Binder design against a Coriobacteriia transcriptional repressor

The target is a transcriptional repressor from Coriobacteriia, or possibly one domain of it.

Target sequence: MQQRRNTHQRQLVLEAVQGRCDHPTADDIYLEVRARDQRISRATVYRNLHLLAEDGQITSVRVPGGERFDRRRDDHTHVVCRVCGAVADAPLPYLDELDEDAARATGYEVTSHEILFEGICPTCQKSLRDQASDEGHEARGA

Starting minibinder sequence: NNMTSREKNKLRRFTGRAIPQVIEAARAGNEEKVLYKLRLMLRTGVSAERIEELLEEGAEEDPGREKILRIALRLLRMLQ

Modelled complex:
Amino acid sequence: MQQRRNTHQRQLVLEAVQGRCDHPTADDIYLEVRARDQRISRATVYRNLHLLAEDGQITSVRVPGGERFDRRRDDHTHVVCRVCGAVADAPLPYLDELDEDAARATGYEVTSHEILFEGICPTCQKSLRDQASDEGHEARGA
Amino acid sequence: NNMTSREKNKLRRFTGRAIPQVIEAARAGNEEKVLYKLRLMLRTGVSAERIEELLEEGAEEDPGREKILRIALRLLRMLQ
Repeated sequence: MQQRRNTHQRQLVLEAVQGRCDHPTADDIYLEVRARDQRISRATVYRNLHLLAEDGQITSVRVPGGERFDRRRDDHTHVVCRVCGAVADAPLPYLDELDEDAARATGYEVTSHEILFEGICPTCQKSLRDQASDEGHEARGA
Repeated sequence: NNMTSREKNKLRRFTGRAIPQVIEAARAGNEEKVLYKLRLMLRTGVSAERIEELLEEGAEEDPGREKILRIALRLLRMLQ
């Protein structure tokens, strides 16, 4: 009974991450899973997220503001919006030559790198354009 | 288990990238690169037995499988 409940809870957490491409936070996943299992605790959700990441079924992405979770299991690159914090995939391959170049340049044995681009997402770009247009109308009306 | 889940993921992904690189280097006869990558995997804590398993899996459908495994496994044994 306890083992079946634990397996069910882990599956709900996995499905919640797998059903999204917006790189949710742990709390985003907790709120989604709690809608299906009212008794689940935050601690249980967080533990299952870490177990799933350790097992390689999901990955974690470190961004400003904390950890995000990703249904993808491969190496890939991300971009974060500096305005709203939204995270998206940047569809670039892992650049093995960067590790090799870093090793040659430093004498370090290099096993990995991470790239996080920062920018402004399309939604915030539109909002900024709309705000600029509204301010122009107000100035003209003055 | 003393590694964080993030560190375990990074090790798994590093190993997953390194195996194709070893296979490609062995196919090209680049023994220096094969040794370098094998040594790096061993230094990150991947066992020689695990590396052998991964090489056998990675080269399973490669037309150069016999040459690749002969070179890579010989060099792996030299690092033992």

None of these binders has been made or assayed, so every structure and outcome here is a computed prediction.

The first step changes binder Arg12 to Glu and Phe14 to Pro, and is predicted to destabilize the complex severely. Both sit in helix 1, where Arg12 hydrogen-bonds to the backbone of target Glu54 and Phe14 rests against target Thr111. The variant cannot be placed reliably. An acid facing acidic residues and a proline inside a helix are both plausible causes. The starting design remains the running best.

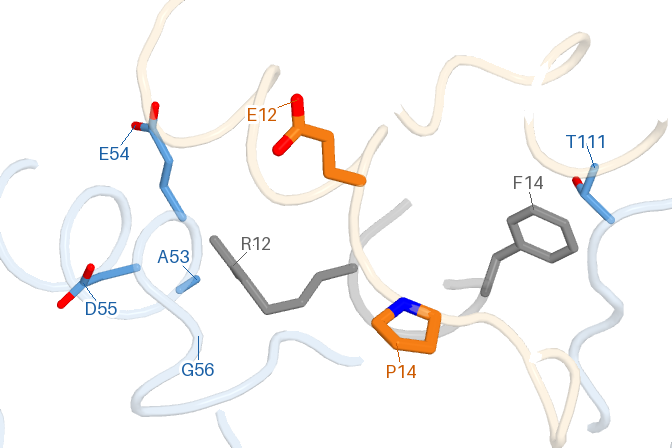
Arg12 to Glu and Phe14 to Pro, overlaid on the earlier pose near target Glu54, Asp55 and Thr111, with old side chains gray, new ones orange and target residues blue. Each close-up shows one of several predicted models, with close polar atoms joined by dashes; some don't hold up in repeat predictions, and the text doesn't count them.

Next comes Ser5 to Gly, at the start of helix 1, and predicted affinity increases. The serine leans on target Glu54, whereas the glycine makes a backbone-to-backbone hydrogen bond with it. The pose shifts: binder Thr4 and Arg6 settle against that glutamate, and binder Asn9 bonds to the backbone of target Gly56. Removing the side chain probably lets the main chains approach more closely. Gly5 is carried forward.

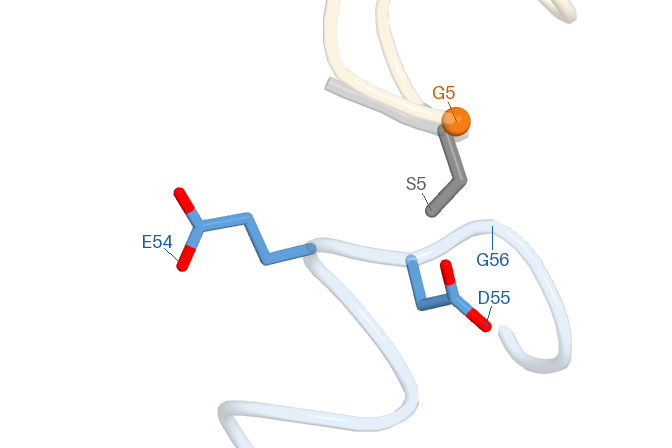
Ser5 to Gly beside target Glu54, Asp55 and Gly56, with the old binder overlaid on the new pose.

With Thr4 to Tyr and Phe14 to Leu, the design is predicted to bind much worse. Thr4, in the loop before helix 1, lies against target Glu54, but tyrosine finds no lasting partner. Leucine only grazes target Thr111, which the larger phenyl ring covers. The hydrogen bonds from binder Gly5 and Asn9 also go. Neither replacement can be singled out, and both are dropped.

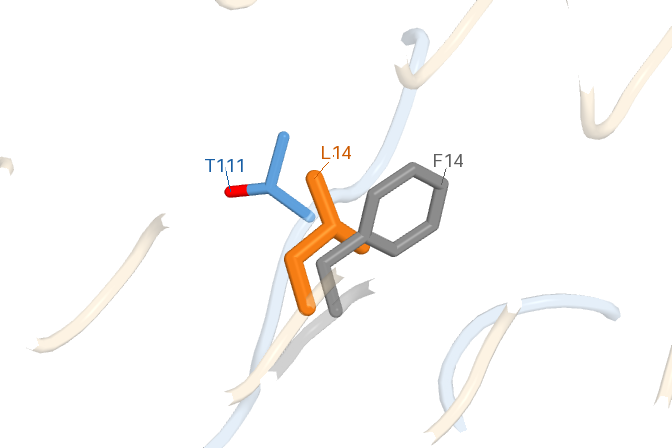
Phe14 to Leu next to target Thr111.

Changing Arg6 to Gln and Arg13 to Val in helix 1 is expected to reduce affinity. Glutamine preserves the contacts with target Glu54. Valine still touches target Asp75, but gives up arginine's salt bridge to it and the hydrogen bond to the backbone of target Arg73. The contacts point toward position 13, although this step alone cannot separate the two.

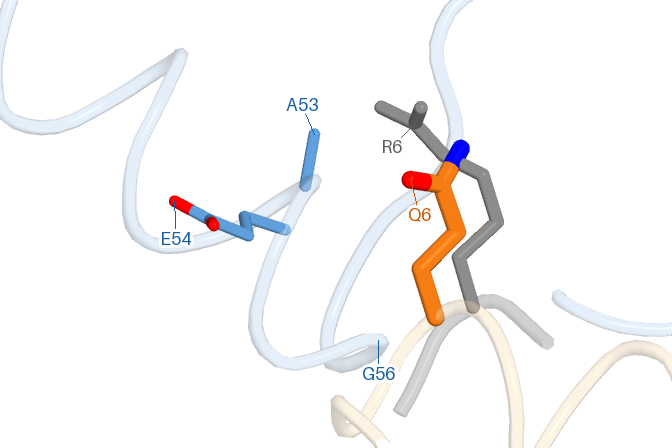
Arg6 to Gln with target Ala53, Glu54 and Gly56.

The pair Thr4 to Arg and Arg6 to Leu is inferior to the running best by the score. Both original residues contact target Glu54, Arg6 partly through a main-chain hydrogen bond. The new Arg4 holds on to nothing, and Leu6 merely brushes target Ser60 and Arg62. A looser hold on the glutamate is a reasonable explanation.

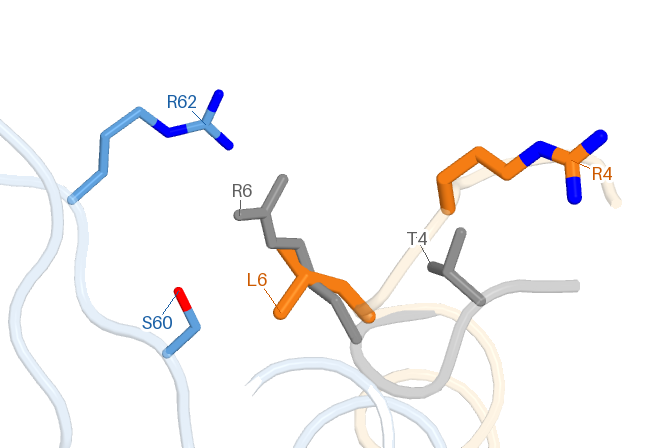
Arg6 to Leu and Thr4 to Arg with target Ser60 and Arg62, the old binder overlaid on the new pose.

Gly5 to Ile, made alone, is predicted to destabilize the complex greatly. The backbone hydrogen bond to target Glu54 gives way to glancing contact with target Glu54 and Asp55, and binder Thr4 and Asn9 lose their earlier contacts. A bulky, branched side chain seems to wedge apart two surfaces that glycine allows to meet.

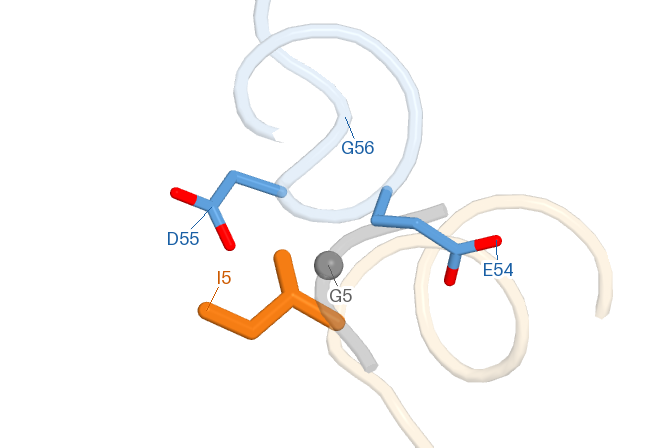
Gly5 to Ile beside target Glu54, Asp55 and Gly56.

One helical turn along, the step is Asn9 to His, and predicted affinity decreases. Asparagine bonds to the backbone of target Gly56, while histidine lies against target Arg73 and bonds to its backbone instead. Binder Arg6 even gains contacts with target Ala53, so the contacts do not readily explain the decline. Asn9 stays.

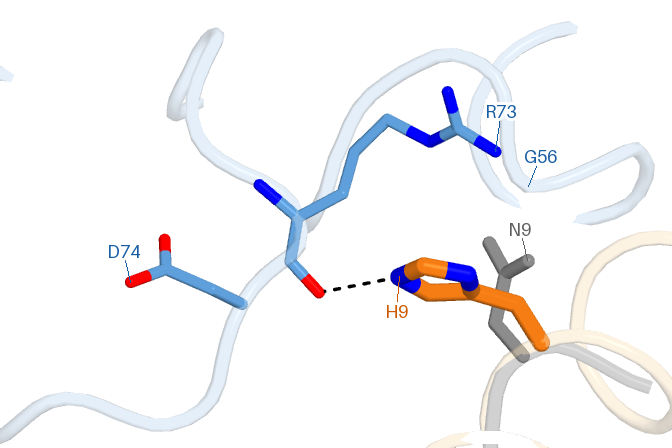
Asn9 to His among target Gly56, Arg73 and Asp74.

In helix 2, Lys37 to Tyr and Thr44 to Gln are together expected to enhance affinity. Tyrosine trades lysine's salt bridge with target Glu100 for a hydrogen bond and packing against the same residue. The longer glutamine sits against target Thr111, which threonine hardly reaches, and binder Arg17 gains a salt bridge to target Asp96. Fuller surface contact may be the benefit, but the credit belongs to the pair. Both join the running best.

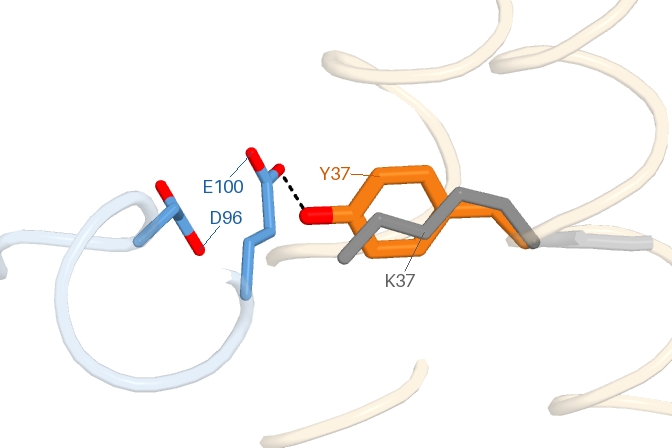
Lys37 to Tyr near target Asp96 and Glu100.

Back in helix 1, Arg17 to Asn is predicted to bind far worse. Arginine pairs with target Asp75 and Asp96, lies against target Tyr94 and hydrogen-bonds to the backbone of target Thr111. With asparagine, no dependable binding arrangement emerges. A short, neutral side chain presumably cannot span these separate parts of the target, which suggests that Arg17 is an anchor.

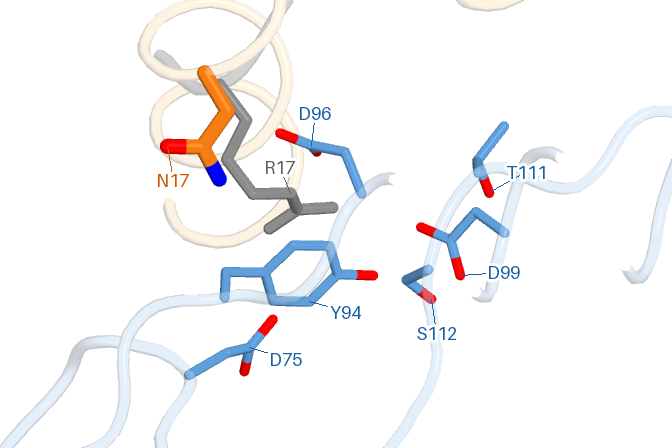
Arg17 to Asn with target Asp75, Tyr94, Asp96 and Thr111.

The next step restores two starting residues, Gly5 to Ser and Tyr37 to Lys, and predicted affinity decreases sharply. Lysine forms salt bridges with target Asp96 and Glu100, and serine bonds to target Asp75's distant fellow acid, Asp55. However, binder positions 5 and 6 lose their main-chain bonds to target Glu54, and binder Arg13 loses its bond to the target backbone. The new side-chain interactions apparently cannot compensate, so Gly5 and Tyr37 stay.

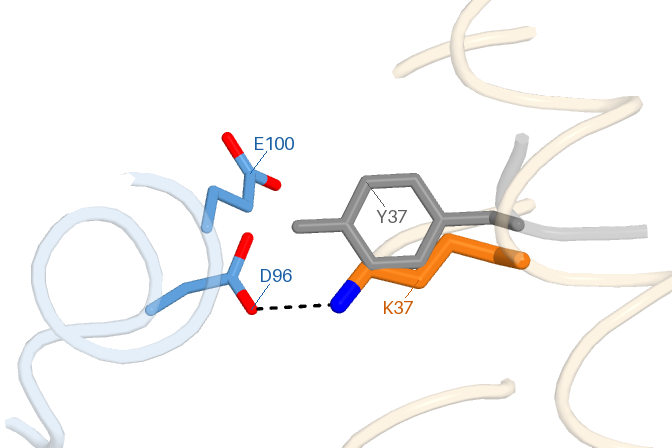
Tyr37 to Lys near target Asp96 and Glu100.

Pro20 to Arg, combined with Glu66 to Asp, is predicted to stabilize the complex. Proline in helix 1 makes no persistent contact, whereas arginine takes over the salt bridge to target Asp96 from binder Arg17. Losing a proline may also suit the helix. Position 66, in helix 4, has no steady contact in either form, so Arg20 is the likelier contributor, though it is not isolated. Both replacements are carried forward.

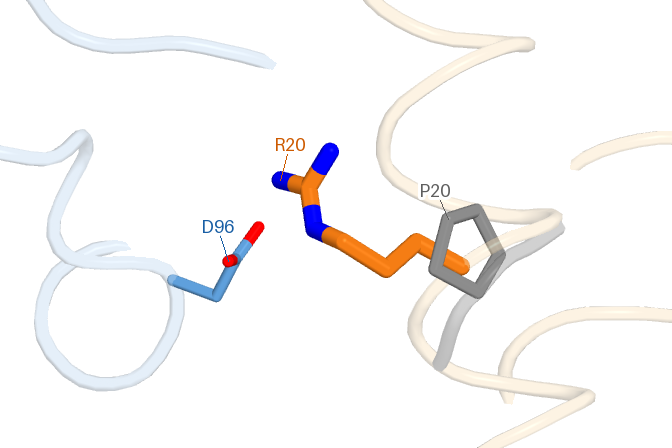
Pro20 to Arg beside target Asp96.

Leu40 to Tyr, in helix 2, is markedly inferior by the score. Leucine nestles against both Glu109 and Thr111 of the target, while tyrosine keeps only the glutamate. The long, rigid ring may fit this spot poorly, although the visible change is modest for so large a penalty.

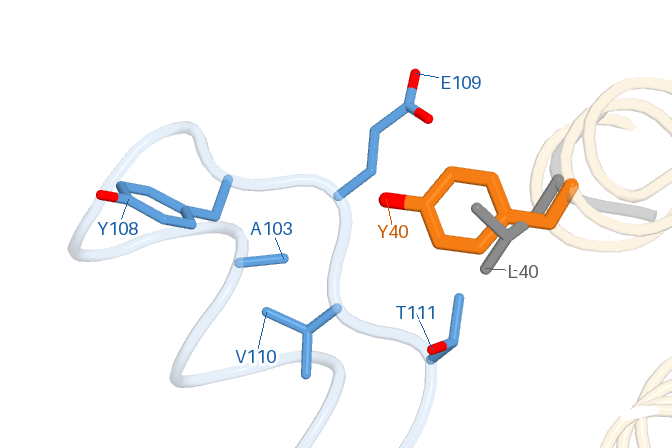
Leu40 to Tyr with target Ala103, Glu109, Val110 and Thr111.

Making Gly5 to Ala along with Arg20 to Glu is expected to reduce affinity substantially. Alanine touches target Asp55 but lacks the backbone bond to target Glu54, and binder Thr4 and Asn9 again lose contacts. Glutamate forfeits the salt bridge to target Asp96. Even a methyl group may be too much at position 5, but the charge reversal could contribute as well.

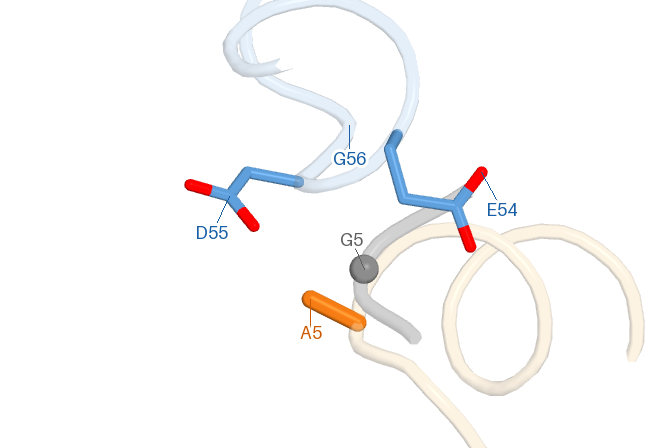
Gly5 to Ala beside target Glu54, Asp55 and Gly56.

With Lys33 to Leu and Leu40 to Arg, the binder is predicted to bind much worse. Leu33 cannot replace the salt bridge to target Glu100. Arg40 reaches the backbone of target Val110 but abandons the packing against target Glu109 and Thr111. Binder Tyr37 and Gln44 lose packing too, suggesting that helix 2 sits less well along its length.

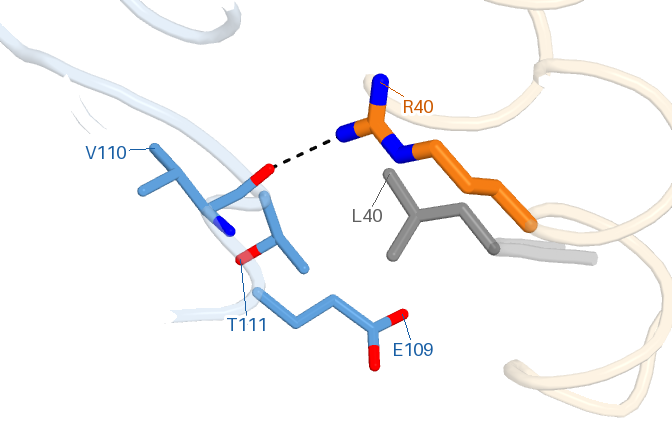
Leu40 to Arg with target Glu109, Val110 and Thr111.

The neighboring replacements Arg20 to Tyr and Gln21 to Arg are predicted to destabilize the complex. Tyrosine loses the salt bridge to target Asp96 and finds nothing stable in its place. Arg21 forms a salt bridge to that aspartate where glutamine has a hydrogen bond, and binder Arg17 pairs with it too while losing its packing against target Asp75. More charge pairing around one acid does not appear to be enough.

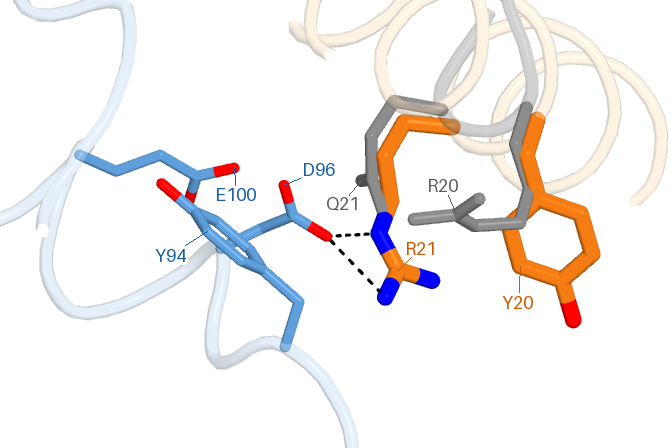
Gln21 to Arg and Arg20 to Tyr near target Tyr94, Asp96 and Glu100.

For Gln21 to Tyr on its own, predicted affinity decreases. Both side chains hydrogen-bond to target Asp96 and rest against it, so the local contacts give no reason. Elsewhere, packing is lost between binder Arg17 and target Asp75, and between binder Tyr37 and target Glu100. The larger ring may be disturbing its neighbors.

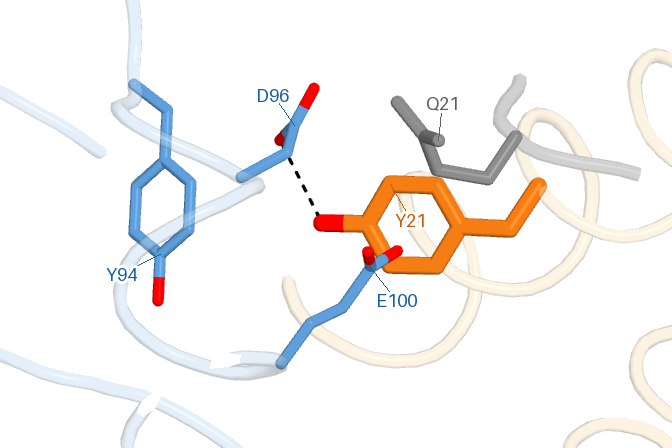
Gln21 to Tyr near target Tyr94, Asp96 and Glu100.

Gly5 to Ser together with Gln21 to Glu is far inferior to the running best by the score. Serine touches target Glu54 without glycine's backbone bond, and binder Thr4, Arg6 and Asn9 all shed contacts. Glu21 brings a negative charge close to target Asp96 and Glu100. Serine has already fared worse than glycine here, and repulsion probably adds to the cost.

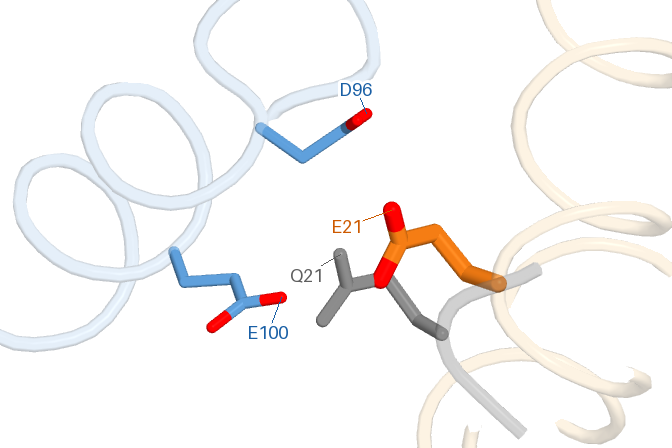
Gln21 to Glu near target Asp96 and Glu100.

Arg6 to Gln, this time alone, leaves predicted affinity essentially unchanged. Glutamine keeps both the packing and the main-chain hydrogen bond with target Glu54, so the positive charge seems dispensable. This implicates Arg13 to Val in the earlier paired step, although the surrounding sequence has since changed. The running best keeps Arg6.

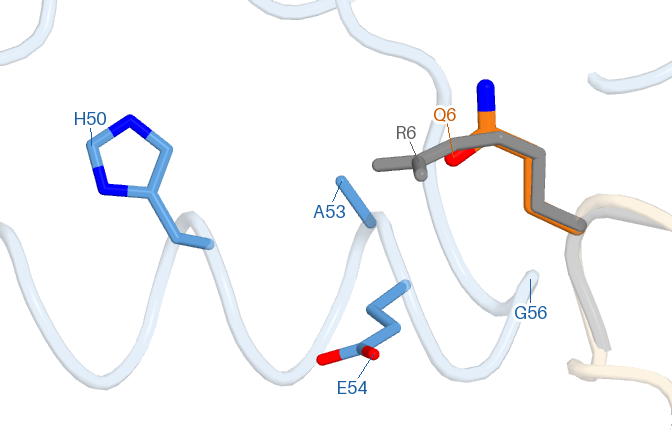
Arg6 to Gln with target His50, Ala53, Glu54 and Gly56.

The best design overall carries Ser5 to Gly, Pro20 to Arg, Lys37 to Tyr, Thr44 to Gln and Glu66 to Asp. It is predicted to bind far better than the starting design, and its interface is modelled with confidence.

Final sequence: NNMTGREKNKLRRFTGRAIRQVIEAARAGNEEKVLYYLRLMLRQGVSAERIEELLEEGAEEDPGRDKILRIALRLLRMLQ

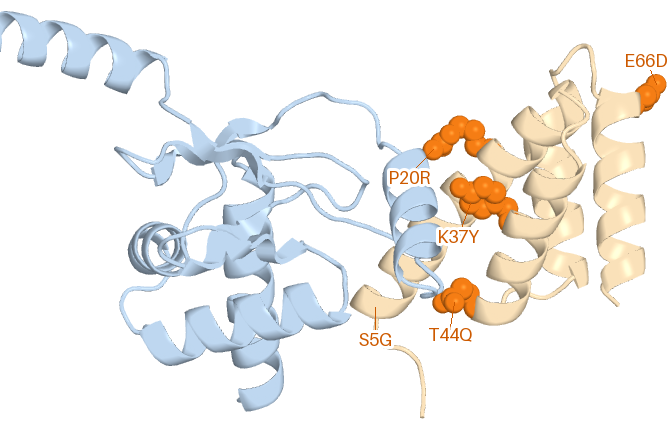
The whole final complex, with the target pale blue, the binder pale orange and the side chains that differ from the start as orange spheres.

For this target, the predictions favor a binder that brings the start of helix 1 close to the backbone of target Glu54 and Gly56. That calls for glycine at binder position 5, supported by Thr4 and Asn9, with either arginine or glutamine at position 6. Farther along, they favor long, positive side chains facing the target's acids: binder Arg13 and especially Arg17 toward target Asp75, and binder Arg20 toward target Asp96, beside a neutral, hydrogen-bonding Gln21. On helix 2, the favored arrangement has binder Lys33 and Tyr37 meeting target Glu100, and binder Arg43, which is never varied, pairing with target Glu109. Binder Phe14, Leu40 and Gln44 supply the packing around target Thr111.

The predictions argue most directly against a side chain at binder position 5, a short neutral residue in place of Arg17, histidine at 9, and tyrosine at 21 or 40. From paired replacements, and so less certainly, they also disfavor acids at 12, 20 or 21, proline or leucine at 14, valine at 13, and arginine at 40.